The target is ABHD10, a palmitoyl-protein thioesterase listed as bacterial, with this sequence: MASFFFYVHHLMSITLNEIMNHQGEKLDYTLHEAEKETNKLLVIGHGVTGNKDRPLIVALANAVAEKGIHALRFSFSGNGASEGKFTDCCISKEIEDLGCILDALDGFEITYAGHSMGGAVGVLKTANDPRIKRLISLAGMVHTQAFAEREFGNENPDEGVMWENQDCPLSSIYMNDMAEINTVTPQASQVQVPWLLIHGVEDDVVPLKDSQDVLTHASNPVELFKIEGADHVFDGSATKIMCQKAADWLNS

The starting design is a 63-residue minibinder: MKKITKAEVYKHMARFAGLTAEQTLELFEVQGVDIENMTEEDFKKWLRSQGFSEKSIKEELSK

Modelled complex:
């Protein structure tokens, strides 16, 4: 059994440096290494008011790593332990943050999975960045202006807060960007990679219709996987169903 | 103020969030959550901060 010590000493692990965005803001991340040799890596982005440590994101990262694909969960600038101000957060800035994450991952075969607003980021980025080889949308936001009006239209930008959360001030930067983008359906037609949409039927934050509209605009194969009884965050039994579907799809 | 045990938290997290006890503990450590002195109301507040709905929290904690 002496060979076990020699074998352990020859194991190599992935080491990543600090990742900074173009504003010099550090992007916080956690890497989940697969137990086997692979160049496949899942990058996981969170939704508005979220961070890399939301339970569904942690569950997905662990499940994917357990199935032989590396997973990197990160927080966009201004969120969680990432540097930057929350009031500078918008989809357009998060697209650039994701680009900086991808710059640090040269040599990997990248899939991106985005939850909610992070899903809109994923569509917009994948439409014109060939480094993303597969796309997953988790309760993905598609109609950005409609979302912002529905959820925050009664708040005064630069004075109010998101969902009564004093840590999440609503900015005119955010509201203007959501309105200018309006919807990501034009870019959905430009996504040329395999694409999985996972959506809860009972989602009352981003309605299932957003994912259904993607199907009518996508030019390449898209799979919509609906989870009966699931809400926006895939709580309860839906978490395992979502994770299993994503991991199986990534290994198919 | 109703106390909640670590074992109860781990059962809820396994059922509600799909995390093992080890993953839950690691998550609480990186977030600075004090599981040793947690009340049920503290756990509800934490769950809300993680994006879980009031309906889902109420249903889970009634078990």

The site has two neighboring parts. One runs from the target's Asn51 to Asn62, where a charged loop leads into a helix bearing Pro55, Val58 and Ala59. The other runs from Asp231 to Thr239 and includes Val233, Asp235 and Gly236. At the outset, the binder's Leu19, Gln23, Leu27, Gln31 and Gln50 face the first part, its Phe16 and Ser56 face the second, and its Phe52 spans both. All the structures and binding effects here are computed, and experiments might show something different.

We begin with valine in place of Leu19 and tryptophan in place of Phe52. The leucine rests against the target's Val58 and Ala59, and the phenylalanine against Pro55, Val233 and Asp235. Together the substitutions are predicted to weaken binding. The binder shifts: Val19 only grazes the target, Trp52 trades Pro55 and Val233 for Gly236, and Phe16 loses its backbone hydrogen bond. Shortening one side chain while enlarging another probably upsets the fit, though we cannot divide the blame.

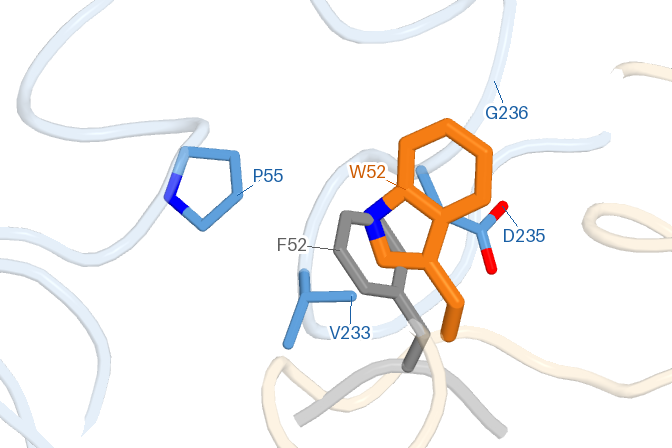
Tryptophan in place of Phe52, with the old side chain in gray, the new one in orange, and the target's Pro55, Val233, Asp235 and Gly236 in blue. Only one of the repeated predictions is pictured each time, with dashes for its possible hydrogen bonds; the text follows the consensus of the predictions, so the two can differ.

Again from the starting design, we have phenylalanine in place of Arg15 and asparagine in place of Gln31. Arg15 brushes the target's Gly236 and Ser237, while Gln31 hydrogen-bonds to the backbone of Asp53. Predicted binding is much weaker, and the binder can no longer be placed reliably. The shorter asparagine may fall short of that backbone, but the new ring could also be responsible.

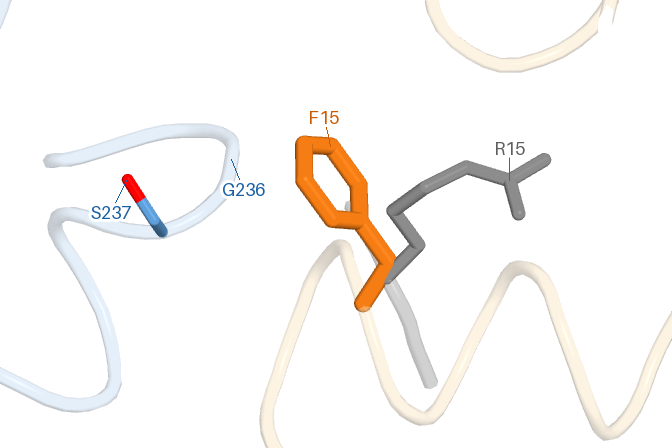
Phenylalanine in place of Arg15, beside the target's Gly236 and Ser237.

Next is phenylalanine in place of Trp46, a third-helix residue that just reaches the target's Pro55. This is predicted to weaken binding sharply, leaving no trustworthy arrangement of the two proteins. So light a contact hardly explains that. Perhaps the larger ring supports the binder's own fold.

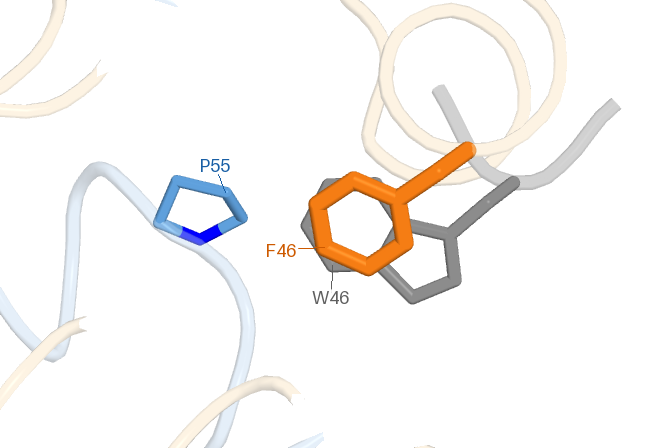
Phenylalanine in place of Trp46, near the target's Pro55.

Now consider tyrosine in place of Phe52, the loop residue lying against the target's Pro55, Val233 and Asp235. The substitution is predicted to strengthen binding, and this variant becomes the current lead. Tyr52 keeps the same partners, so the contacts offer no clear explanation. Plausibly, it preserves the ring's fit while its hydroxyl suits the partly polar surroundings.

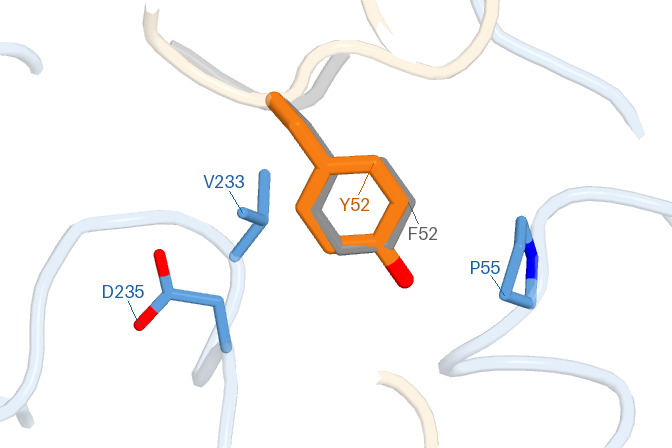
Tyrosine in place of Phe52, with the target's Pro55, Val233 and Asp235.

The following variant has glycine in place of Ala17, which lightly touches the target's Pro55, Ala59 and Thr239. Predicted binding is essentially unchanged, so the current lead keeps its alanine. Glycine stays near the same residues, and the binder's Met13 now meets Pro55, possibly making up for the missing methyl group.

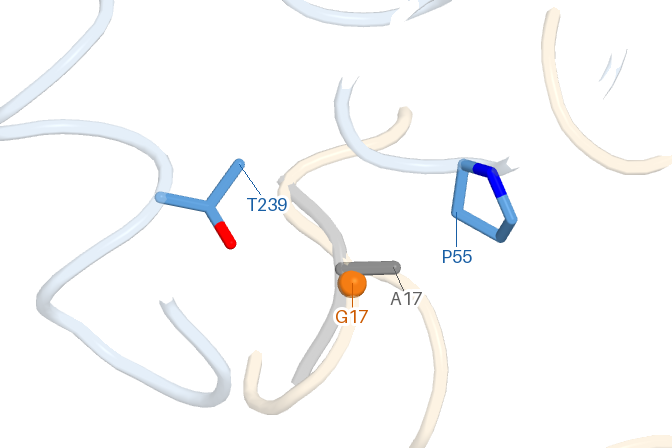
Glycine in place of Ala17, near the target's Pro55 and Thr239.

Then come leucine in place of Phe16 and alanine in place of Ser62. Phe16 leans on the target's Asp235 and makes a backbone-to-backbone hydrogen bond with Gly236, whereas Ser62 has no lasting contact. The pair is predicted to strengthen binding, and both substitutions enter the current lead. Leu16 gives up Asp235 but keeps the Gly236 bond and adds a backbone hydrogen bond to Thr239. Elsewhere, the binder's Met13 reaches Pro55 and its Ser56 bonds to Asp231, although Leu19 loses Pro55 and Val58. A smaller side chain may let the backbone settle better, but alanine could also help by favoring the fourth helix.

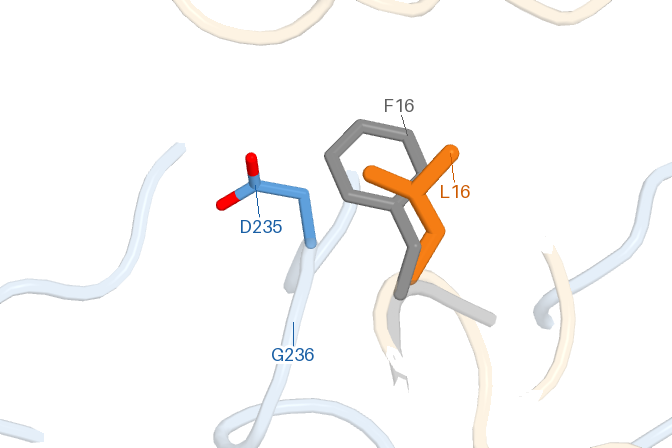
Leucine in place of Phe16, beside the target's Asp235 and Gly236.

We turn to glutamate in place of Asp42, which sits in the third helix without engaging the target. The prediction shows no real change in binding, and the substitution is left behind. Glutamate carries the same charge and likewise stays clear of the interface.

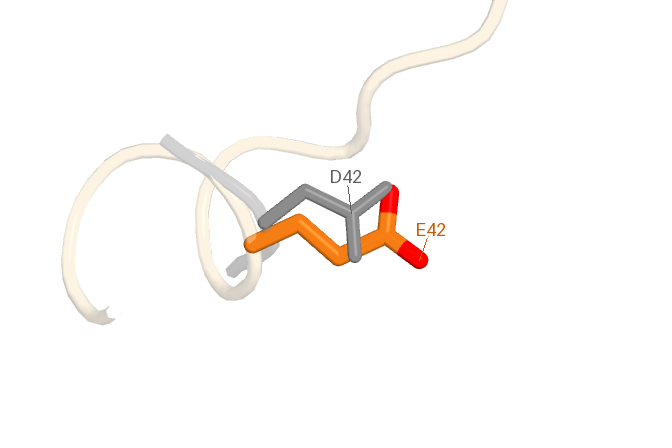
Glutamate in place of Asp42, with no target residue close enough to draw.

Another variant combines tyrosine in place of Gly18 with tryptophan in place of Leu27. Gly18 is a loop residue with no consistent target partner, and Leu27 sits against the target's Asp53 and Pro55. A large loss of binding is predicted, with no dependable model of the complex. Either ring might crowd the interface, and the loop may need a backbone shape that glycine adopts most easily.

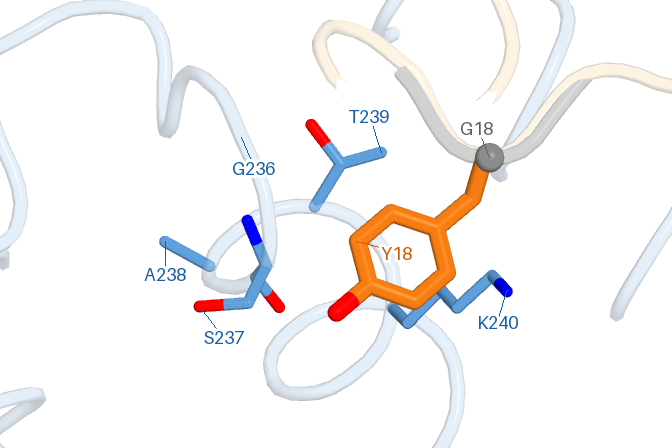
Tyrosine in place of Gly18, with the variant overlaid on the earlier design's pose near the target's Gly236 through Lys240.

Take next arginine in place of Ser56, whose hydroxyl hydrogen-bonds to the target's Asp231 and Asp235. This is predicted to weaken binding greatly. Arg56 does lie against Asp235 and form a salt bridge with it, but the link to Asp231 is gone. Apparently an opposite charge cannot compensate for losing a small, well-placed hydrogen-bond donor.

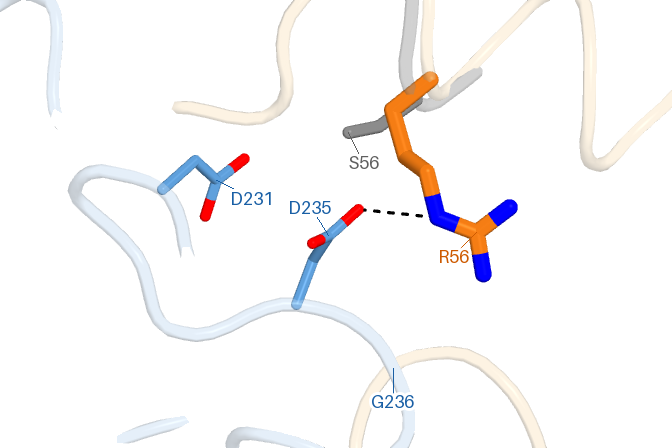
Arginine in place of Ser56, with the target's Asp231, Asp235 and Gly236.

Now we have serine in place of Ala21 and lysine in place of Glu59, two helical positions with no regular target contact. Binding is predicted to stay about the same, and neither substitution is kept. The new residues also remain off the interface, which probably explains why even a charge reversal passes unnoticed.

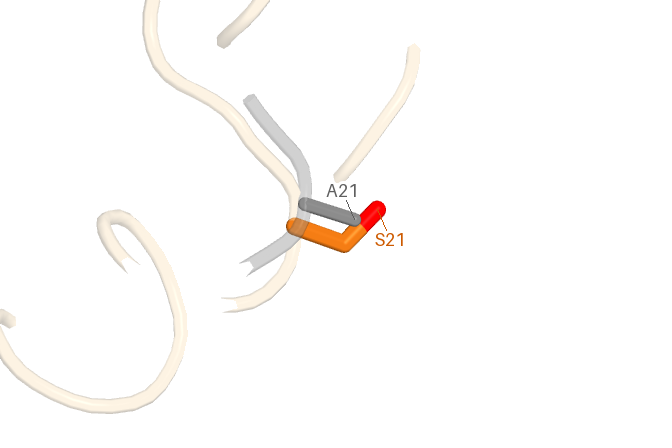
Serine in place of Ala21, with no target residue within drawing range.

In the second helix comes alanine in place of Val30, which skims the target's Asp53. Here the prediction is stronger binding, and the current lead takes up the alanine. Ala30 lightly touches Lys52 and Asp53 of the target. The binder's Leu19 regains Pro55 and its Leu27 reaches Val58, while Ser56 lets go of Asp231. Removing a branched side chain may allow this helix to seat more snugly.

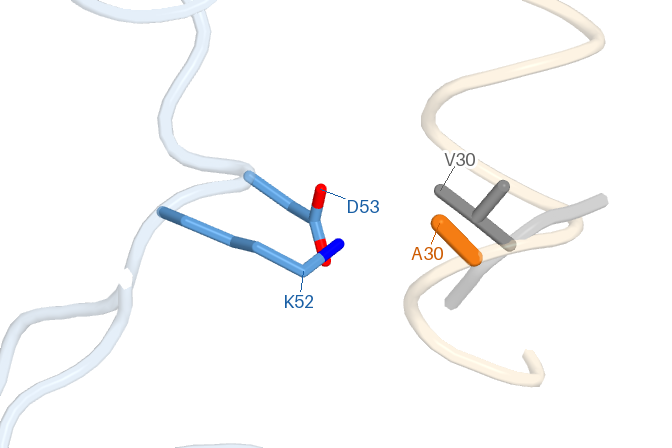
Alanine in place of Val30, next to the target's Lys52 and Asp53.

The next variant carries tyrosine in place of Arg15 and valine in place of Leu19. Arg15 is still at the fringe of the target's Gly236 and Ser237, and Leu19 now covers Pro55, Val58 and Ala59. The combination is predicted to weaken binding. Tyr15 settles against Gly236, but Val19 holds only Ala59, Leu27 loses Asp53, and Tyr52 loses Pro55. Both variants with Val19 fare worse, suggesting that valine is too short, though it is never tested alone.

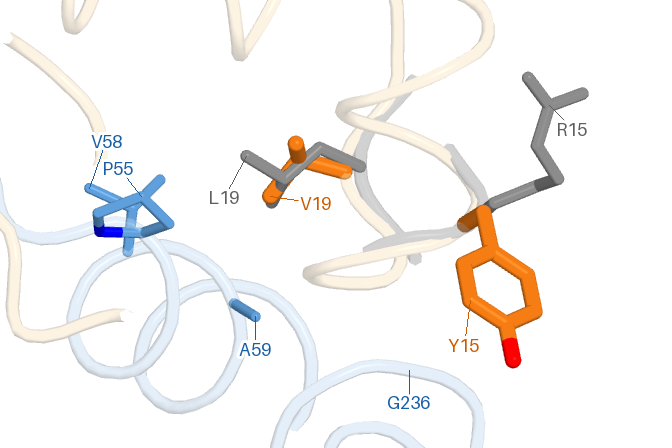
Valine in place of Leu19 and tyrosine in place of Arg15, with the target's Pro55, Val58, Ala59 and Gly236.

Consider glutamate in place of Leu27, which nestles against the target's Asp53, Pro55 and Val58. Predicted binding falls steeply, and the binder's position becomes uncertain. The likely problem is a negative charge set against nonpolar side chains and close to an aspartate.

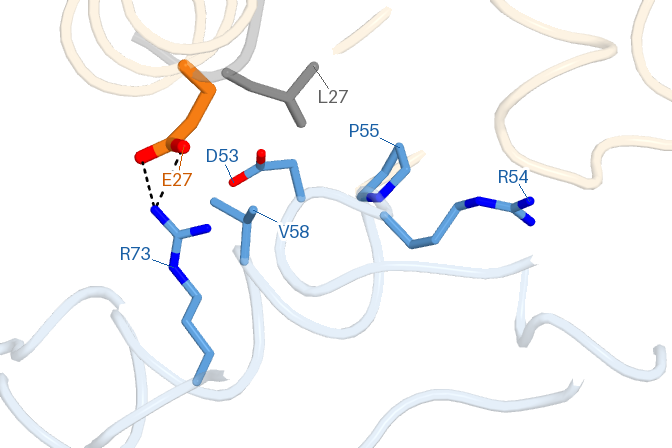
Glutamate in place of Leu27, among the target's Asp53, Arg54, Pro55, Val58 and Arg73.

We move to aspartate in place of Ser53, a binder loop residue in faint contact with the target's Asp231. It is predicted to weaken binding severely. The new carboxylate sits close to that of Asp231, and the binder's Gln50 loses its backbone hydrogen bond to Arg54. Repulsion between like charges is the probable cause.

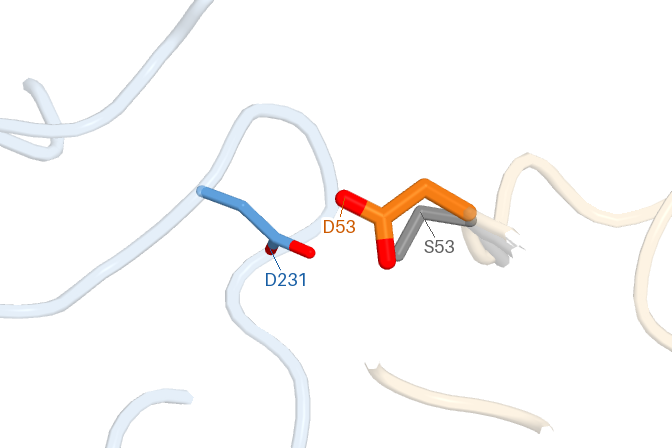
Aspartate in place of Ser53, beside the target's Asp231.

Then we have phenylalanine in place of Leu16 and histidine in place of Leu19. Leu16 makes backbone hydrogen bonds to the target's Gly236 and Thr239, and Leu19 covers Pro55, Val58 and Ala59. Far weaker binding is predicted, and no convincing complex emerges. Earlier designs accommodate Phe16, so suspicion falls on the polar histidine over a nonpolar patch, but the two effects are not separated.

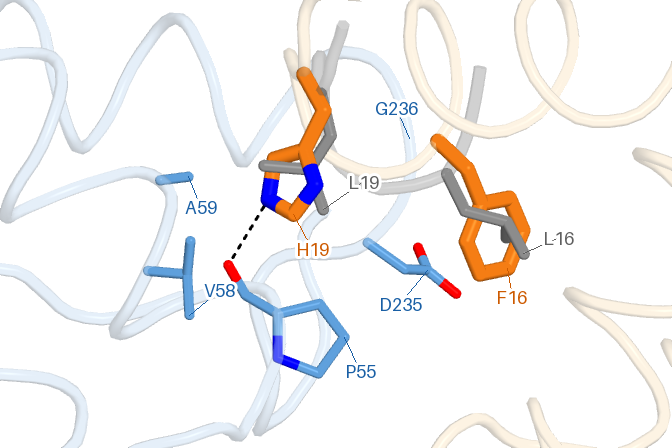
Histidine in place of Leu19 and phenylalanine in place of Leu16, with the target's Pro55, Val58, Ala59, Asp235 and Gly236.

The best design overall therefore carries Leu16, Ala30, Tyr52 and Ala62. Its interface is modelled with confidence, and it is predicted to bind far more strongly than the starting design.

Its sequence is: MKKITKAEVYKHMARLAGLTAEQTLELFEAQGVDIENMTEEDFKKWLRSQGYSEKSIKEELAK

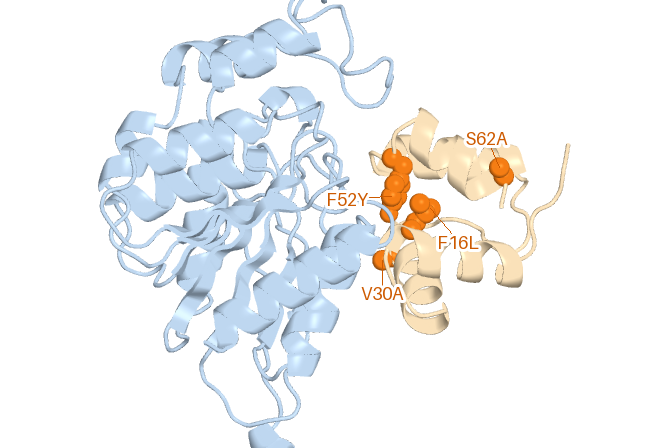
The final complex, with the target in pale blue, the binder in pale orange, and side chains that differ from the start as orange spheres.

So what does this target want? The predictions favor nonpolar cover for its Pro55, Val58 and Ala59, supplied by the binder's Leu19 and Leu27, with Met13 and Ala17 also meeting the proline. They favor tyrosine at binder position 52, across Pro55, Val233 and Asp235, a small alanine at 30, and tryptophan at 46. Around this center, the binder's Leu16 makes backbone hydrogen bonds to Gly236 and Thr239, Gln31 bonds to the backbone of Asp53, Ser49 and Gln50 make backbone bonds to Arg54, and Gln23 rests against Asn62.

Near the target's Asp231 and Asp235, the predictions favor small, neutral serines at binder positions 53 and 56. They argue against acidic residues at 27 or 53, and against arginine at 56 despite its salt bridge. Less certainly, because these substitutions come in pairs, they discourage valine or histidine at 19 and large rings at 15, 18 or 27.